A tyrosine with an accessible strand backbone marked the middle of the site on the target, a minor capsid protein from Heliobacteriaceae. A largely hydrophobic helical surface and several loop residues made up the rest. All structures and binding outcomes described here were computed, and none was measured.

Target sequence: MKVMDLIQYLCNRVEAVYFANRFPPTGPDDCVVVTIFGGGPPDRNIRRPSFQVMVRSKHPAQAEQKAGEFLDMLHQKRGFQIGSEQVILCNAQNSAPLYAGTDENGRSFYSVNFSILLEVD

Starting nanobody, numbered sequentially rather than by an antibody scheme: EVQLVESGGGVVQPGGSLRLSCAASGFNLNDYISYWYRQAAGIERELIASILGDSPGAYVDSVKGRFTISRDNSENTMYLQMNSLRAEDTGLYYCAAFVVDDGREYFYWGQGTLVTVSS

Predicted complex (target, then binder):
């Protein structure tokens, strides 16, 4: 699963300014970073990647609300594609967005983490 | 070699329109997130819009409803349609892209094109 294919799926469904992997110094106060990480071990033609959507905003309630949109859209979602790869199931790892701190400029962070069951050929 | 080249800047009256172009070479623009930034004198460069693939694009509040980001895959070119221009839109406009090349991550910038909104 490629991060750009994942962002392509997300940006068609949730309006936000997206970046991959890190918040650049030039990013707006309100934006989203998408990161793919380890997840579970492979099993034959099944892959189990995990990904995080980290939402930043100057307004804590807006960051929480935007993170909730990703949670509501993706939790228990079945039978869709990211790029050319078939997602069997996507589950949120937590019941609610997680508060992930505040930076030196007063911007609040909320994250949502997902586990994917991916079929590869 | 990766290059981004902006064009279409100029002088326009308040309420007018301009269309900026960003021609990309050395990579396929459709595969990576692309951005428009602007910089007014004495101010840090600010992101104004972003697009990936055939997405509808995303905008900061100050340009939402007035600016439209788009692209043409056959020309490997990104556009910014700017309508209802205001004096505060004056500045140097840059395109940028987040590109993965040879296993490395790069944030590439164009040279900028100047937009002046004045009577």
């Amino acid at each position: 699963m490629k991060v750009m294919d994942l962002i392509q799926y997300l940006c068609n469904r949730v309006e936000a300014v997206y970046f991959a992997n890190r918040f650049p110094p030039t990013g707006p106060d309100d934006c989203v970073v998408v990161t793919i990480f380890g997840g579970g071990p492979p099993d034959r033609n099944i892959r189990r990647p995990s990904f995080q959507v980290m939402v930043r905003s100057k307004h804590p309630a807006q960051a929480e609300q935007k993170a909730g949109e990703f949670l509501d859209m993706l939790h228990q979602k079945r039978g869709f594609q990211i790029g050319s790869e078939q997602v069997i199931l996507c589950n949120a790892q937590n019941s609610a967005p997680l508060y992930a701190g505040t930076d030196e400029n007063g911007r609040s962070f909320y994250s949502v983490n997902f586990s994917i069951l991916l079929e590869v050929d | 070699e990766v290059q981004l080249v902006e064009s279409g800047g100029g002088v326009v009256q308040p309420g007018g329109s301009l269309r900026l172009s960003c021609a990309a070479s050395g990579f396929n623009l459709n595969d990576y997130i692309s951005y428009w930034y602007r910089q007014a004198a004495g101010i840090e460069r600010e992101l104004i819009a972003s697009i990936l693939g055939d997405s509808p694009g995303a905008y900061v509040d100050s340009v939402k409803g007035r600016f439209t980001i788009s692209r043409d895959n056959s020309e490997n070119t990104m556009y910014l349609q700017m309508n209802s221009l205001r004096a505060e839109d004056t500045g140097l406009y840059y395109c940028a892209a987040f590109v993965v090349d040879d296993g490395r991550e790069y944030f590439y910038w164009g040279q900028g094109t100047l937009v002046t909104v004045s009577s």

The first candidate combined the binder edits Y35V and L52F. In CDR1, Y35 had hydrogen-bonded to the backbone of that target tyrosine, Y18, and rested against F19. In CDR2, L52 had contacted target I7 and Q8. The variant showed a large loss of predicted affinity. It could not be placed reliably on the target, and either edit might have been responsible.

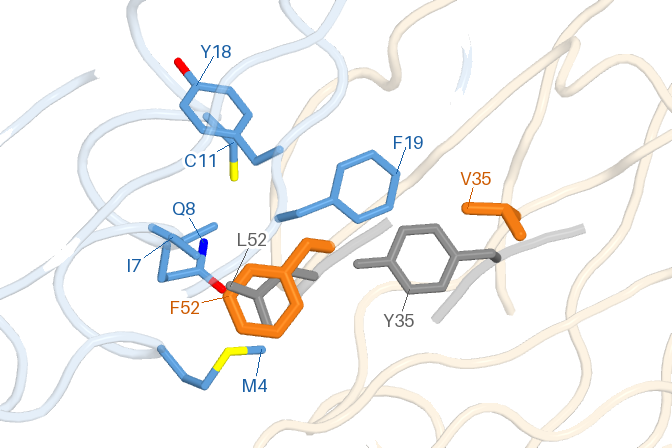
Y35V and L52F are shown with target M4, I7, Q8, C11, Y18 and F19, with old side chains gray, new ones orange and target residues blue. Here and below, any dashes link polar atoms that lie close in one sampled model; some don't hold up in repeat predictions, and the text doesn't count them.

D31F and Y35F changed a residue that grazed target M4 and, again, the partner of target Y18. The predicted affinity trailed far behind that of the running best, still the starting design. No dependable binding mode emerged. Phenylalanine keeps the ring but lacks the hydroxyl, so losing the hydrogen bond was a plausible cause, although D31F was not excluded.

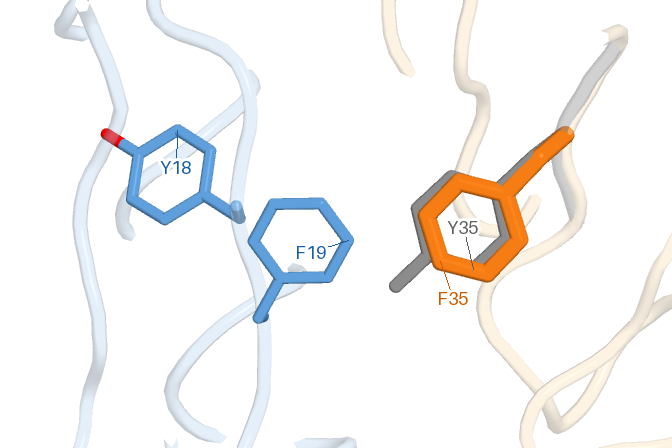
Y35F is overlaid on the earlier pose beside target Y18 and F19.

G53H and F98I replaced a glycine whose backbone bonded to target Q8 and a CDR3 ring lying against target M4 and A20. Predicted recognition was far poorer than in the running best. The model gave no trustworthy complex, leaving both crowding by histidine and loss of the ring's packing as possible causes.

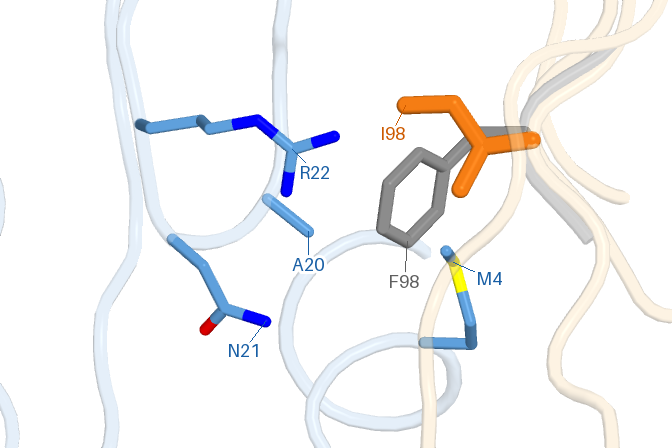
F98I is overlaid on the earlier pose beside target M4, A20, N21 and R22.

L52F was then made alone, replacing the leucine against target I7 and Q8. Next to the running best, this variant was predicted to bind better, and it was kept. The backbone hydrogen bond to Q8 disappeared, but the ring spanned target M4, I7, Q8 and C11, probably burying more of the hydrophobic helix face. This also pointed to Y35V as the damaging edit in the first candidate.

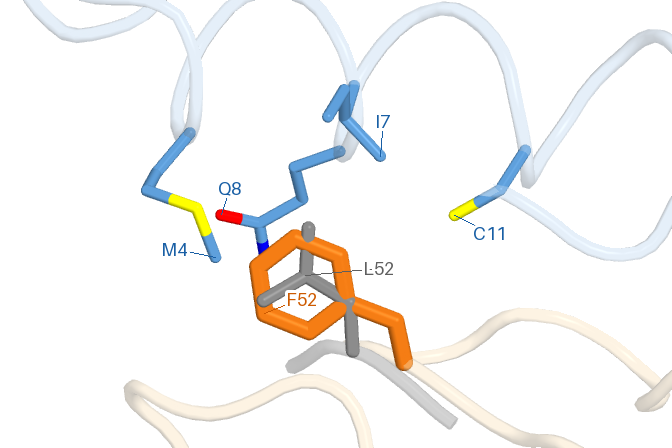
L52F is shown with target M4, I7, Q8 and C11.

A58M lengthened a CDR2 side chain that sat against target A16 and V17. After this edit, the binder was expected to hold the target more loosely than the running best did. Methionine kept both contacts and reached target E15, so the contacts alone did not explain the loss. The position may have had little room for added bulk.

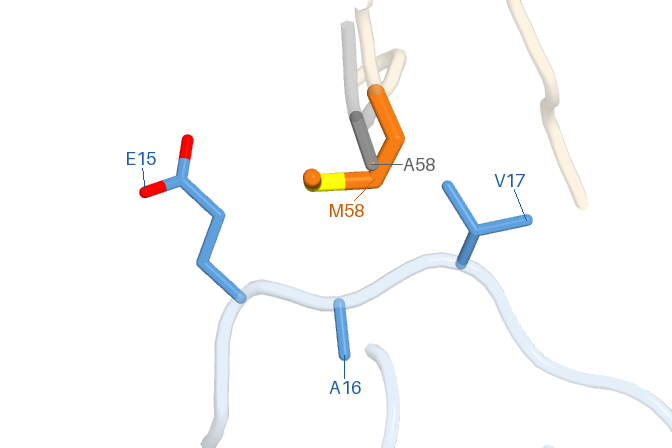
A58M is shown with target E15, A16 and V17.

D54N and F107Y altered two peripheral residues, the first brushing target N12 and the second target F19 and T26. The modelled interface bound better, and both edits were carried forward. N54 and Y107 made only marginal contact, while binder L47 gained packing against target F19 and binder W109 lost it against target T26. These shifts offered no clear explanation.

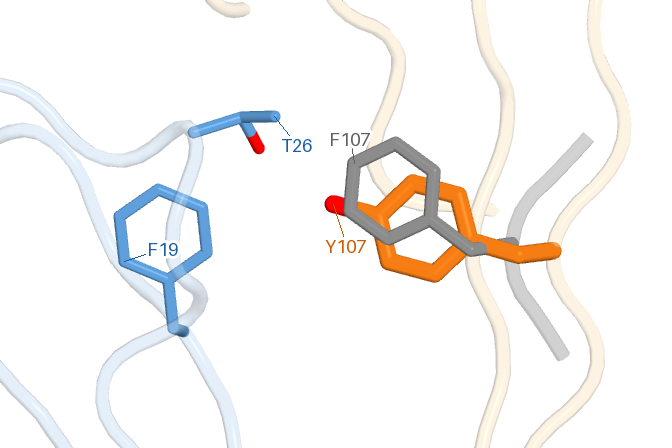
F107Y is shown with target F19 and T26.

E105N replaced the CDR3 glutamate that formed a salt bridge with target R22. Predicted affinity was roughly at parity with the running best, which stayed in place. Asparagine hydrogen-bonded to target N21 and the backbone of A20, apparently compensating for the lost charge pair.

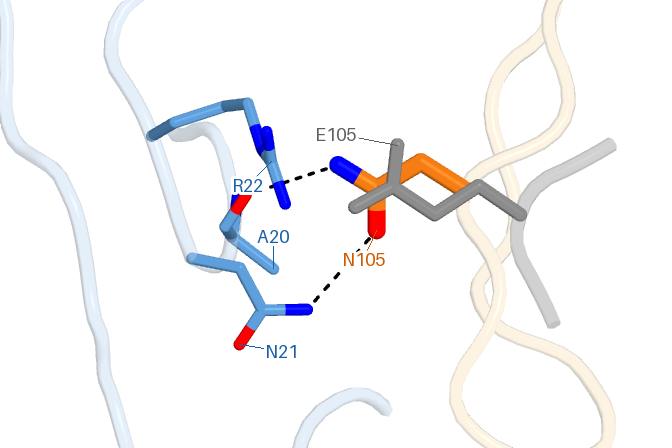
E105N is shown with target A20, N21 and R22.

A58V and V100N changed the alanine against target A16 and V17 and a CDR3 valine against target V3 and M4. The computed affinity fell far short of the running best's. V58 gained target E15 but lost V17, and N100 only skimmed target V3 and N21. Branching at binder position 58 and lost hydrophobic cover at 100 could both have contributed.

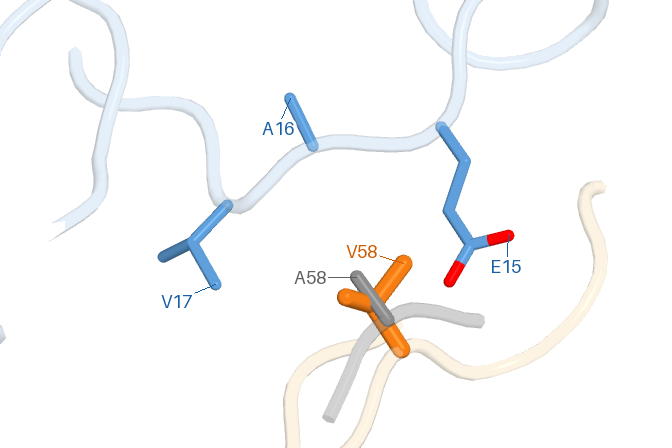
A58V is shown with target E15, A16 and V17.

S55A and F98L came next. Binder S55 had contacted target C11 and made a backbone hydrogen bond with N12, while binder F98 lay against target A20. Predicted recognition improved, and this candidate became the running best. A55 packed against target C11 and N12, and L98 against target F19 and A20. Both nonpolar side chains may have fitted more closely, but neither was tested alone.

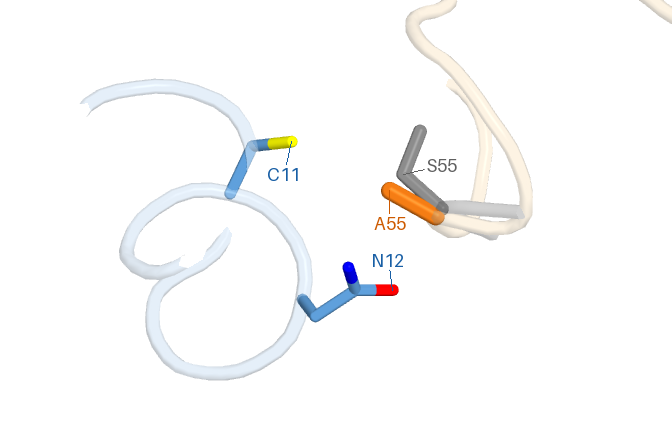
S55A is shown with target C11 and N12.

N54D restored an aspartate at the fringe of target N12, and E105N removed the glutamate then engaging target N21 and R22. The variant was predicted to bind about as well as the running best and was not adopted. N105 again bonded to target N21 and the A20 backbone, consistent with an even exchange of polar interactions.

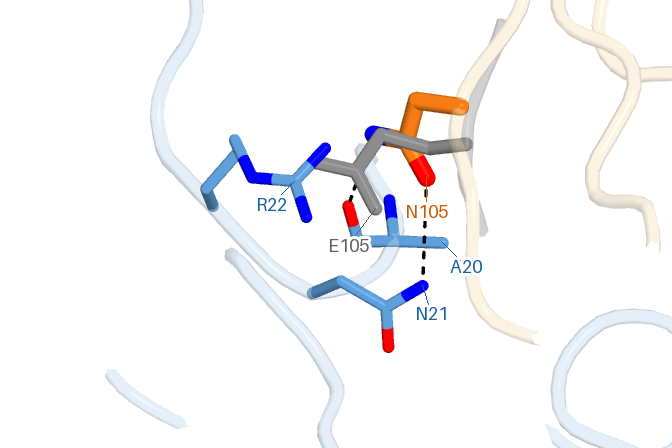
E105N is shown with target A20, N21 and R22.

N54D alone changed the residue in glancing contact with target N12. The binder was expected to hold on about as tightly as the running best, so N54 remained. Aspartate made the same faint contact. This indifference suggested that F107Y had supplied the earlier gain, although that edit was never isolated.

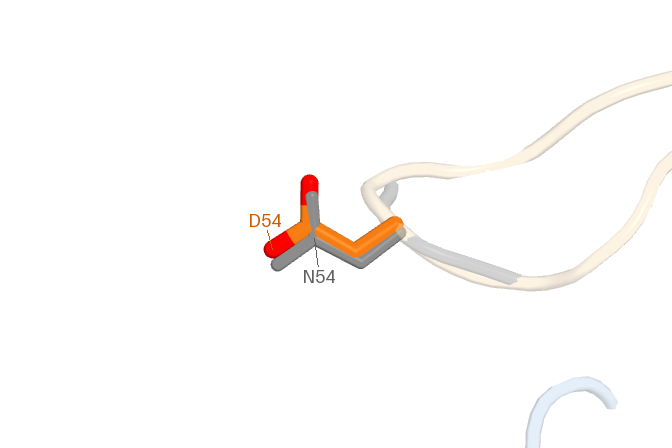
N54D is shown with no target residue close enough to be drawn.

G57D added an acidic side chain to a CDR2 position that lightly touched target E15. The modelled interface bound worse. D57 remained at the edge of E15, and binder A58 lost its packing against target A16. Repulsion between the carboxylates, or loss of glycine's backbone freedom, may have been the cause.

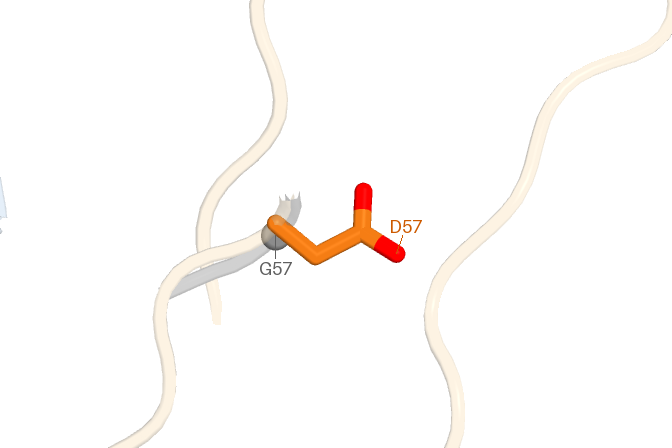
G57D is shown without target residues, none being within drawing range.

S34M and N54D paired a CDR1 position lacking persistent target contact with the one bordering target N12. Predicted affinity was essentially unchanged, and neither edit was kept. M34 found no lasting partner and D54 stayed peripheral, which probably explained the neutral result.

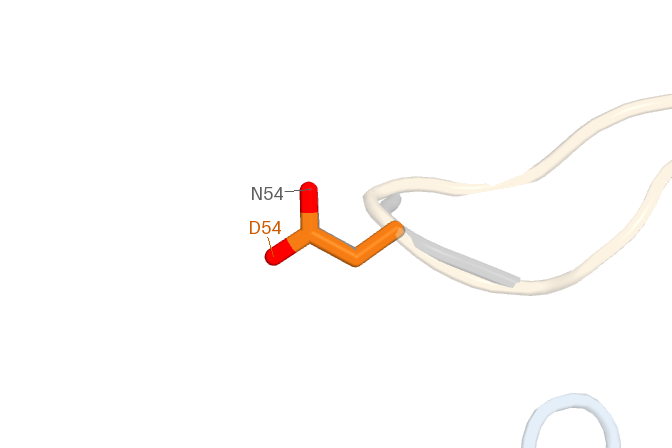
N54D is shown in the double variant, with no target residue near enough to include.

I33N and S50F replaced a CDR1 isoleucine lying against target M4, I7 and Y18 and a CDR2 serine that grazed target A16 and V17. The predicted affinity trailed that of the running best by a wide margin. N33 kept target M4 and bonded to the Y18 backbone but lost I7. F50 reached target C11, V17 and Y18, while binder A58 lost V17. Burying a polar amide or wedging in a large ring may have cost more than the new contacts returned.

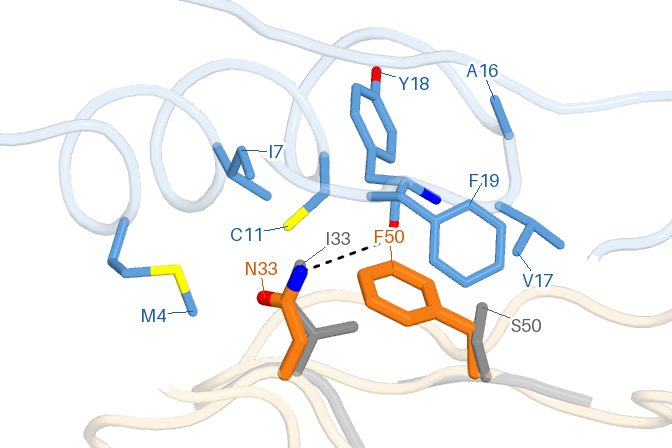
I33N and S50F are shown with target M4, I7, C11, A16, V17, Y18 and F19.

S34M alone replaced the serine that had no steady partner on the target. Computed recognition was about equal to that of the running best, which was retained. Methionine also made no lasting contact, suggesting that this side chain lay outside the interface.

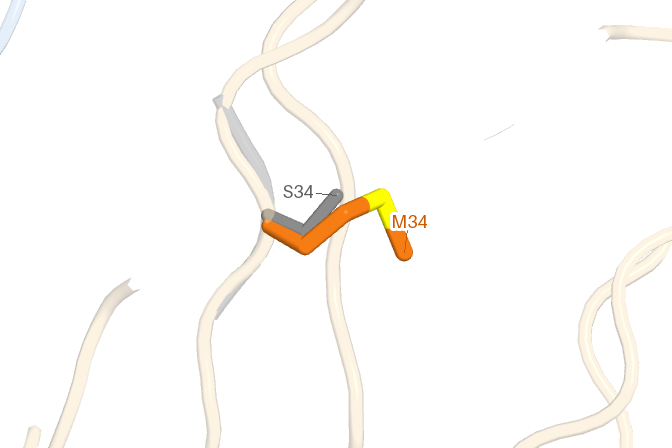
S34M is shown with no target residue close enough to be drawn.

Y32W enlarged a CDR1 ring that only brushed target M4. Next to the running best, the variant was predicted to bind about equally well, and it was set aside. Tryptophan also just grazed M4, so its extra surface apparently went unused.

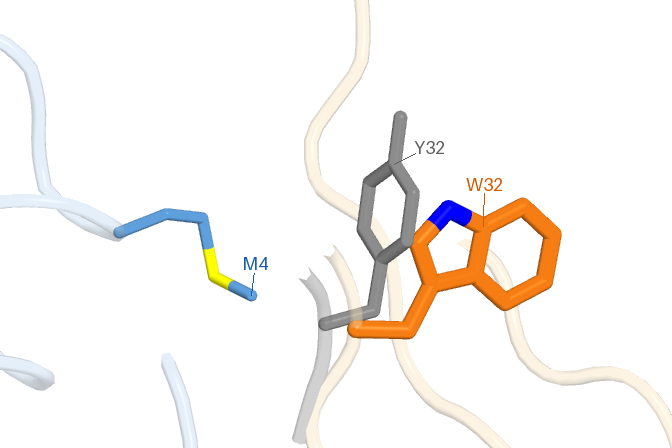
Y32W is shown with target M4.

The best design overall carried L52F, D54N, S55A, F98L and F107Y. Its interface was modelled with confidence, and it was predicted to bind far better than the starting nanobody.

Final sequence: EVQLVESGGGVVQPGGSLRLSCAASGFNLNDYISYWYRQAAGIERELIASIFGNAPGAYVDSVKGRFTISRDNSENTMYLQMNSLRAEDTGLYYCAALVVDDGREYYYWGQGTLVTVSS

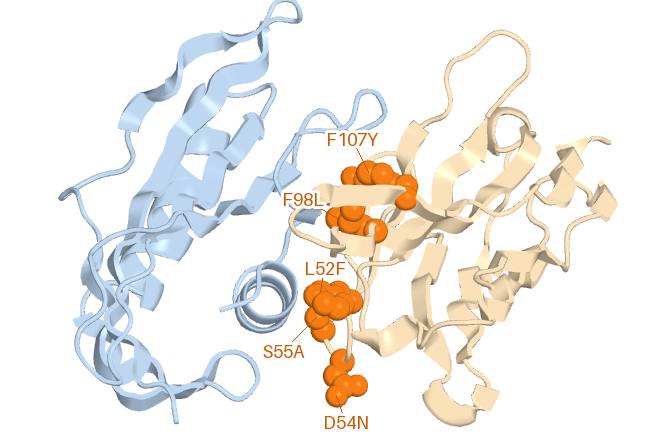
The final complex is shown with the target pale blue, the binder pale orange and the side chains that differ from the start as orange spheres.

The predictions favored hydrophobic cover of the target's helical surface from V3 to N12. An aromatic ring at binder position 52 had the clearest support, accompanied by I33, A55 and V100. Along the target strand from Y18 to A20, they favored a tyrosine at binder position 35 that could both pack and hydrogen-bond, with L47, L98 and Y107 gathered around target F19. Framework residues Y37 and V60 met target T26 and P28, respectively. Binder position 58 was best left as alanine, position 105 accepted either glutamate or asparagine, and positions 32, 34 and 54 tolerated the edits tried.

The predictions disfavored replacing binder Y35, enlarging A58 or placing aspartate at 57 near target E15. Polar residues at binder positions 33 and 100, bulky ones at 31, 50 and 53, and isoleucine at 98 also warranted caution, although each appeared only in a paired candidate.